Q: What surface does the binder cover?

A: The binder, a nanobody, covers a largely helical face of FAD assembly factor SdhE from Alcanivoracaceae, along with adjoining loops. Structures and binding effects alike are computational predictions, with no experimental measurements behind them.

Q: These are the starting sequences, numbered straight along each chain without an antibody scheme.

Target: MSLADLKRRYRWQCRRGASEVEVVLYGYLDHHFEQDSEANRALFPKLLECADVDMLEWFTARSEPQDLELRAYVRHILGLVSTPS

Starting binder: QVQLQESGGGLVQPGGSLRLSCAASGDFSSINLVGWYRQAPGHQRELVAVKLGKYITDYTESVKGRFTISRDNARKMVYLQMNSLKPEDTAVYYCNAKRYIITVERYGSDDYWGQGTQVTVSS

Computed backbone of the complex, before any changes:
């Protein structure tokens, strides 16, 4: 499966009903996912399995994941998508 | 610190248009996320539109295709263009700005809110 095909599949799963979550997920997927490491890309489906209410808190910086690997990944994603220009 | 002040609200007929403006003062360049929220009487405040960085936008489903958020860093402005307005769009609209603070020791944000501007859509 190509990265483009995988990215298209994941984009369907980024439809969460909470725009604050969606802009972070779309921003990462559309602009950073392909250039990221294979190890990080493998974490994306795990992130997508998380509850919307949890991701809303994470991406609004109100809490962090308890799982340390996911915590590092969320911080990485926010760092990438929140860079000013 | 950042201070936000909304303007451009008013009374409009169904099908009409309004452009809301949000003027920022202070360190606007460090703001990562800008957005518009609204609150009707008896309802919780809800997200309307959000813009992260320079290219990523999203909208609540009920306004998609009708509303457009934009940001002008040079003028320190956030806008909400509202077209095809409906009575259910009647609410106080609030400008929001968020600065992420992500360090080894802190995971948080600074959040800034305007005072709100009333939009009334009535026949």

Is predicted binding diminished in the binder's Y100R mutant?

A: Yes, diminished. In CDR3, Y100 hydrogen-bonds to the backbone of target F59 and lies against T60, A61, L78 and S82. Arginine yields no reliable pose, perhaps because a flexible, charged chain replaces the ring poorly.

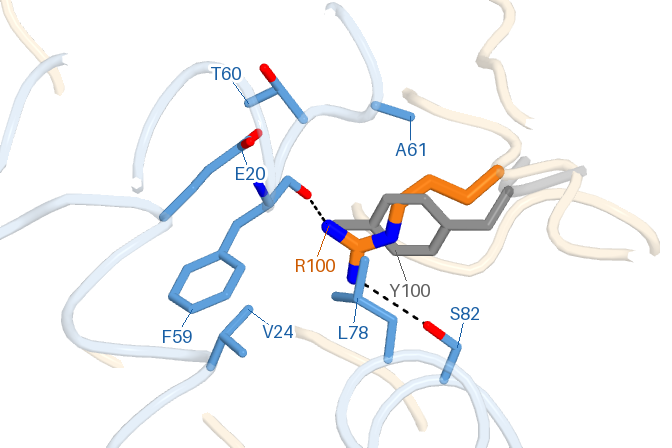
Y100R near target F59, T60 and L78, with the old side chain gray, the new one orange and target residues blue. Throughout, dashed lines are the polar contacts of just the one model drawn; only those that persist from model to model count as bonds in the text.

Q: Weaker or stronger: the binder with S29I?

A: Neither, as modelled. S29 in CDR1 only grazes target P84, and isoleucine finds no lasting contact.

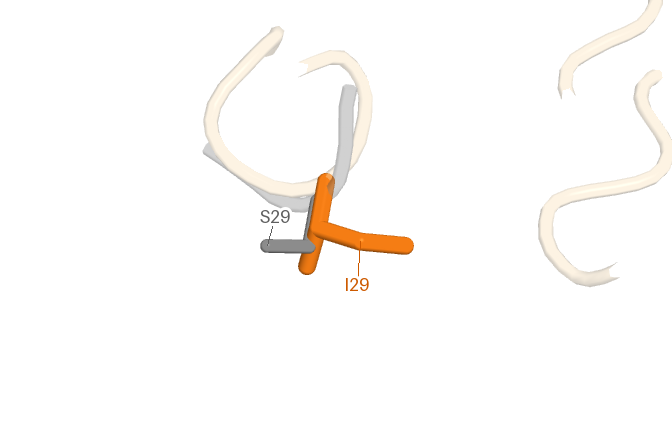
S29I, with no target residue close enough to draw.

Q: What does S29N do to binding?

A: Nothing notable; predicted binding holds steady. Asparagine also lacks a stable partner, so this position seems to contribute little, whether polar or greasy.

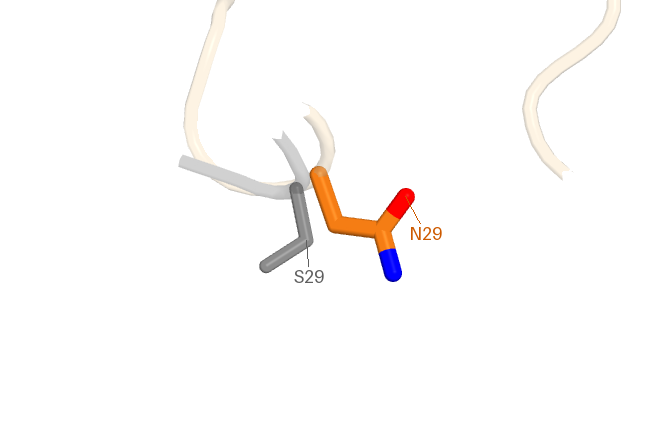
S29N, with no target residue near enough to show.

Q: With K98R, does the binder attach better than before?

A: Yes, it is predicted to attach better. K98 in CDR3 rests on target T60 and hydrogen-bonds to its backbone. Arginine instead forms a salt bridge with target E20, while binder S109 picks up a bond to the T60 backbone. Some packing shifts elsewhere, but the charge pairing plausibly helps. This mutant becomes the current lead.

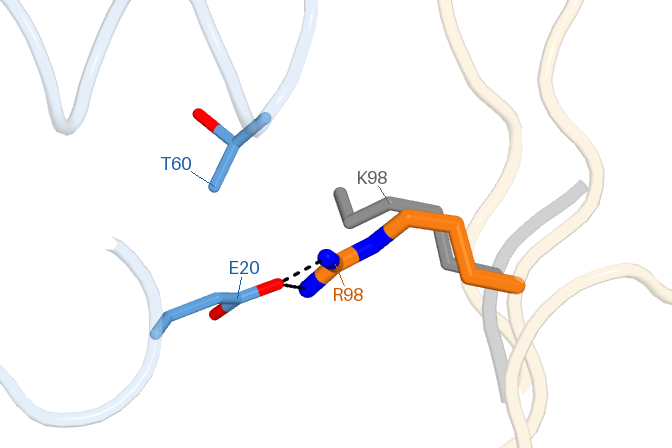
K98R with target E20 and T60.

Q: Would you expect Y107N to loosen the current lead's hold?

A: Yes, the expected hold is far looser. Y107 in CDR3 hydrogen-bonds to the backbone of target W58 and packs against W58, A61, S63, E64, R75 and L78. Asparagine is probably too small to span that patch, and no dependable pose emerges.

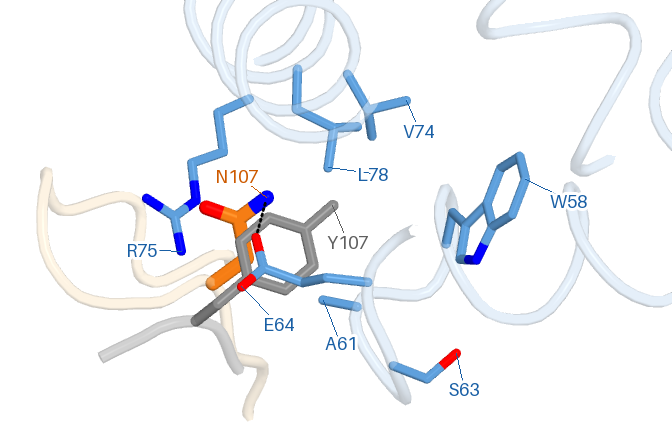
Y107N among target W58, A61, E64, R75 and L78.

Q: Is binding diminished with N32L?

A: Yes, sharply, in the prediction. N32 in CDR1 sits against target S82 and hydrogen-bonds to its backbone. Leucine is similar in size but cannot make that bond, which may be why the pose becomes uncertain.

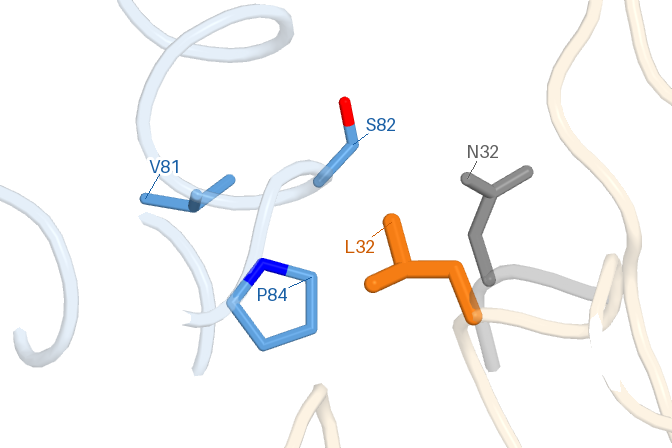
N32L beside target V81, S82 and P84.

Q: Weaker or stronger with G108I?

A: Much weaker, as computed. Both residues merely brush target A61, though neighbouring binder Y107 loses its packing on target W58. The contacts hardly explain so large a drop; CDR3 may need glycine's backbone freedom here.

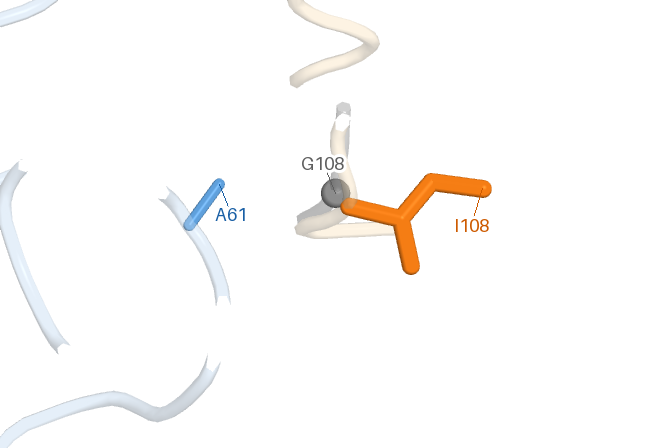
G108I near target A61.

Q: What does Y100F do?

A: It weakens predicted binding. Phenylalanine keeps the packing on target T60, A61, L78 and S82, but has no hydroxyl to bond to the F59 backbone. Binder R98 also loses its salt bridge to target E20, amid other packing shifts. The ring alone appears insufficient.

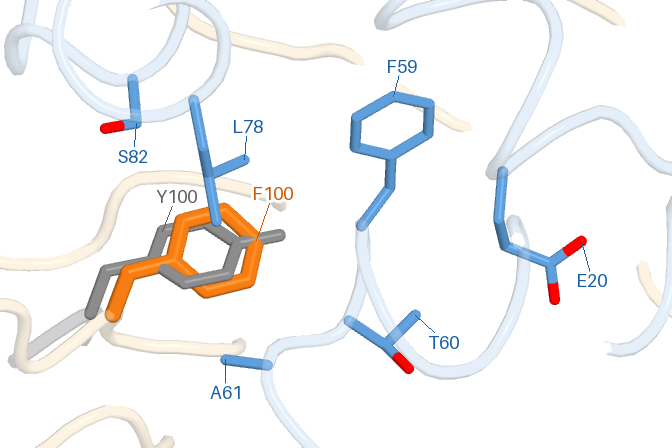
Y100F with target E20, F59, T60, A61, L78 and S82.

Q: Does the binder attach better after L52D?

A: No, it is predicted to attach far less well. L52 in CDR2 nestles against target V23, V81 and S82. Aspartate gives no trustworthy pose, probably because burying a charge against valines is costly.

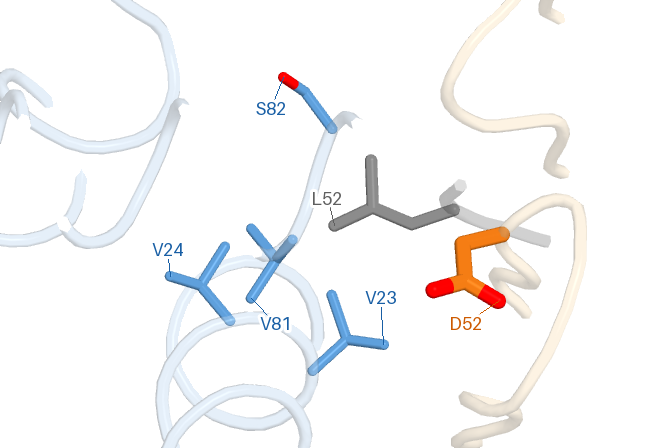
L52D facing target V23, V24, V81 and S82.

Q: Would you expect S109M to loosen the hold?

A: Yes, the modelled hold loosens. Methionine trades this CDR3 serine's hydrogen bond to the target T60 backbone for packing on A61. Binder I102 gains contact with target R75, but Y107 loses its packing on target W58. A small polar residue seems to suit this spot better.

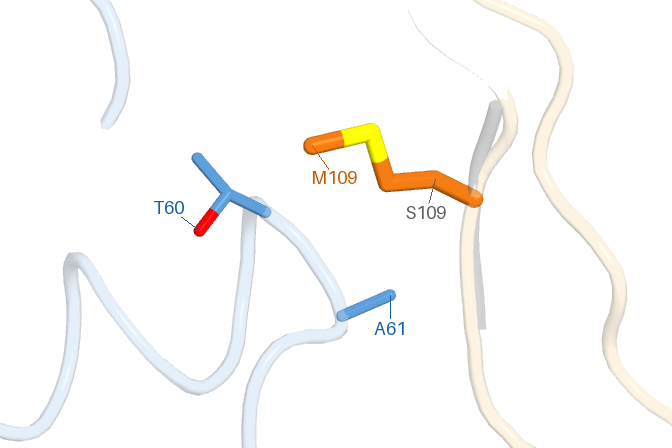
S109M beside target T60 and A61.

Q: Is binding diminished with Y100L?

A: Yes, predicted binding falls steeply. Leucine offers neither tyrosine's bond to target F59 nor its flat ring, and no convincing pose results. Since phenylalanine retains the packing yet still loses ground, both ring and hydroxyl likely matter.

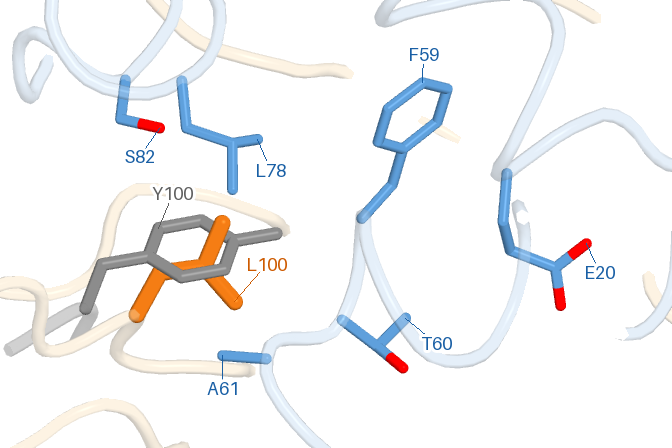
Y100L near target F59, T60, A61 and L78.

Q: Weaker or stronger with I102Y?

A: Far weaker, by prediction. I102 in CDR3 leans on target L78, whereas tyrosine leaves the binder without a reliable placement. The larger ring may not fit against this helix.

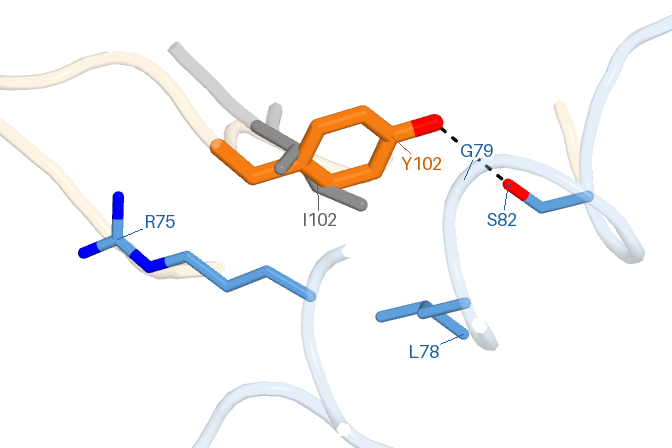
I102Y alongside target R75, L78, G79 and S82.

Q: What does I56Y do?

A: Nothing notable to computed binding. I56 in CDR2 touches target G27 and V81. Tyrosine keeps both, reaches target H31 and hydrogen-bonds to target H32, while binder Y55 loses its own contact with H31. Extra contacts bring no clear gain, so the current lead stands.

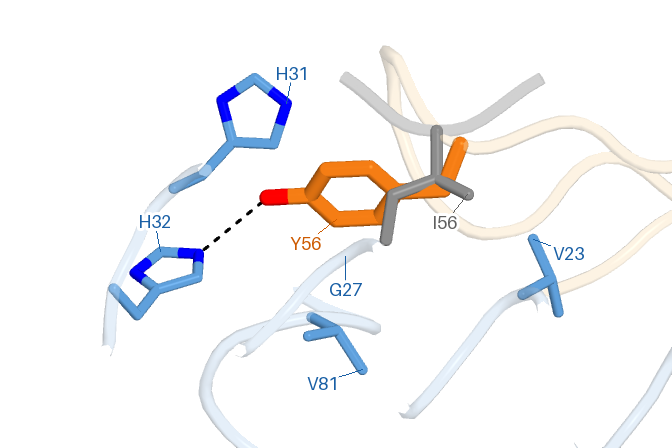
I56Y with target G27, H31, H32 and V81.

Q: Does the binder attach better with Y55H?

A: No, it is expected to attach about as before. Y55 in CDR2 lies against target H31, which histidine scarcely reaches. Binder I56 shifts from target V81 to H31, possibly compensating.

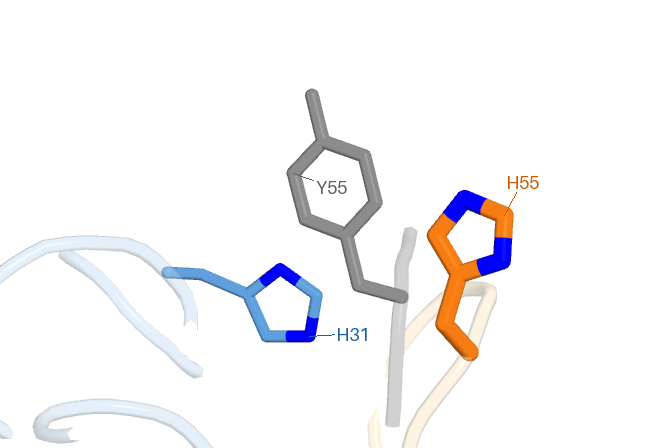
Y55H next to target H31.

Q: Would you expect I56S to loosen the hold?

A: No, it tightens the predicted hold. Serine gives up isoleucine's packing on target G27 and V81 and hydrogen-bonds to the backbone of V23 and G27. Binder L47 and D58 also gain contact with target S19, and binder L52 with target V24. Similar nearby gains accompany tyrosine without benefit, so the backbone bonds are the likelier cause. The current lead is now K98R+I56S.

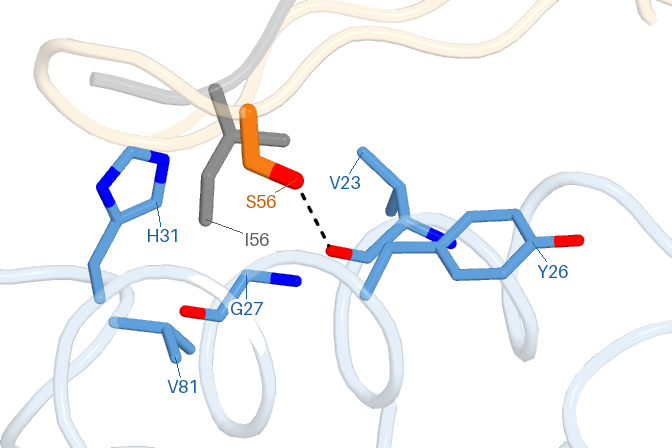
I56S by target V23, Y26, G27 and H31.

Q: Is binding diminished with D58R?

A: No; predicted binding is enhanced. D58 in CDR2 touches target S19 and V23, but sits near the likewise negative E22. Arginine forms a salt bridge with E22 and packs along E22, V23 and Y26. It also approaches the target's positive R11, yet turning repulsion into attraction at E22 apparently outweighs that. This change is kept.

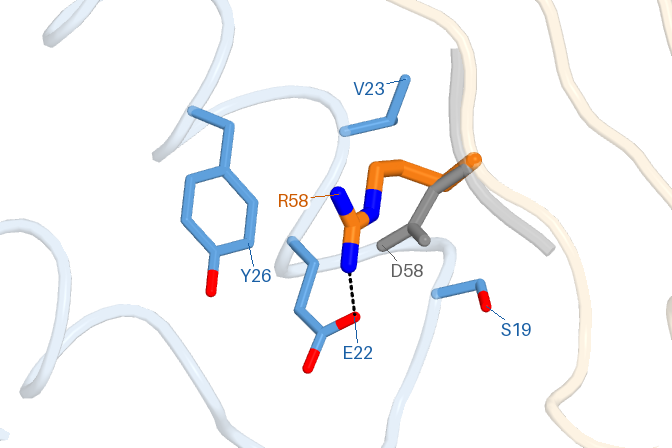
D58R with target S19, E22, V23 and Y26.

Q: Which design is best overall?

A: K98R+I56S+D58R, predicted to bind far better than the start, with a confidently modelled interface.

Final binder: QVQLQESGGGLVQPGGSLRLSCAASGDFSSINLVGWYRQAPGHQRELVAVKLGKYSTRYTESVKGRFTISRDNARKMVYLQMNSLKPEDTAVYYCNARRYIITVERYGSDDYWGQGTQVTVSS

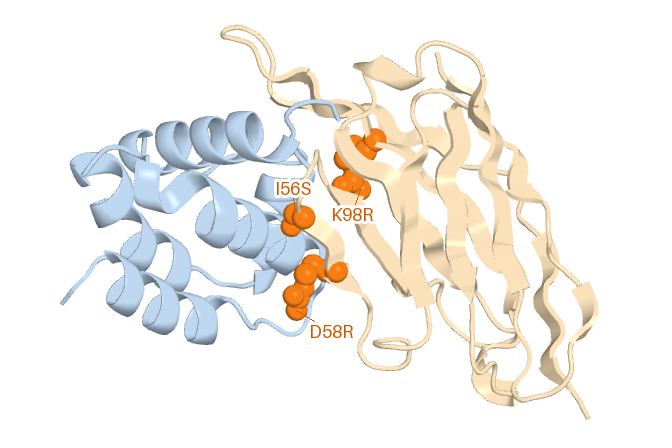
The whole final complex, with the target pale blue, the binder pale orange and side chains that differ from the start as orange spheres.

Q: What does this target want from a binder?

A: The predictions favor tyrosines at binder positions 100 and 107, each combining broad packing with a hydrogen bond to the target backbone, at F59 and W58 respectively. They favor aliphatic side chains at binder 52, against the target's valines, and at 102, against target L78. Compact polar residues suit binder 32, 56 and 109, where they bond to the backbone of target S82, V23 and T60.

Arginine is favored at binder 58 and 98, near the target's acidic E22 and E20. The E20 salt bridge is the less certain, since in the final model R98 only packs on target T60. Binder 29 and 55 tolerate the changes tried, without gain.

The predictions argue against negative charge at binder 52 or 58, extra bulk at 102, 108 or 109, and giving up the backbone-binding side chains at 32, 100 or 107.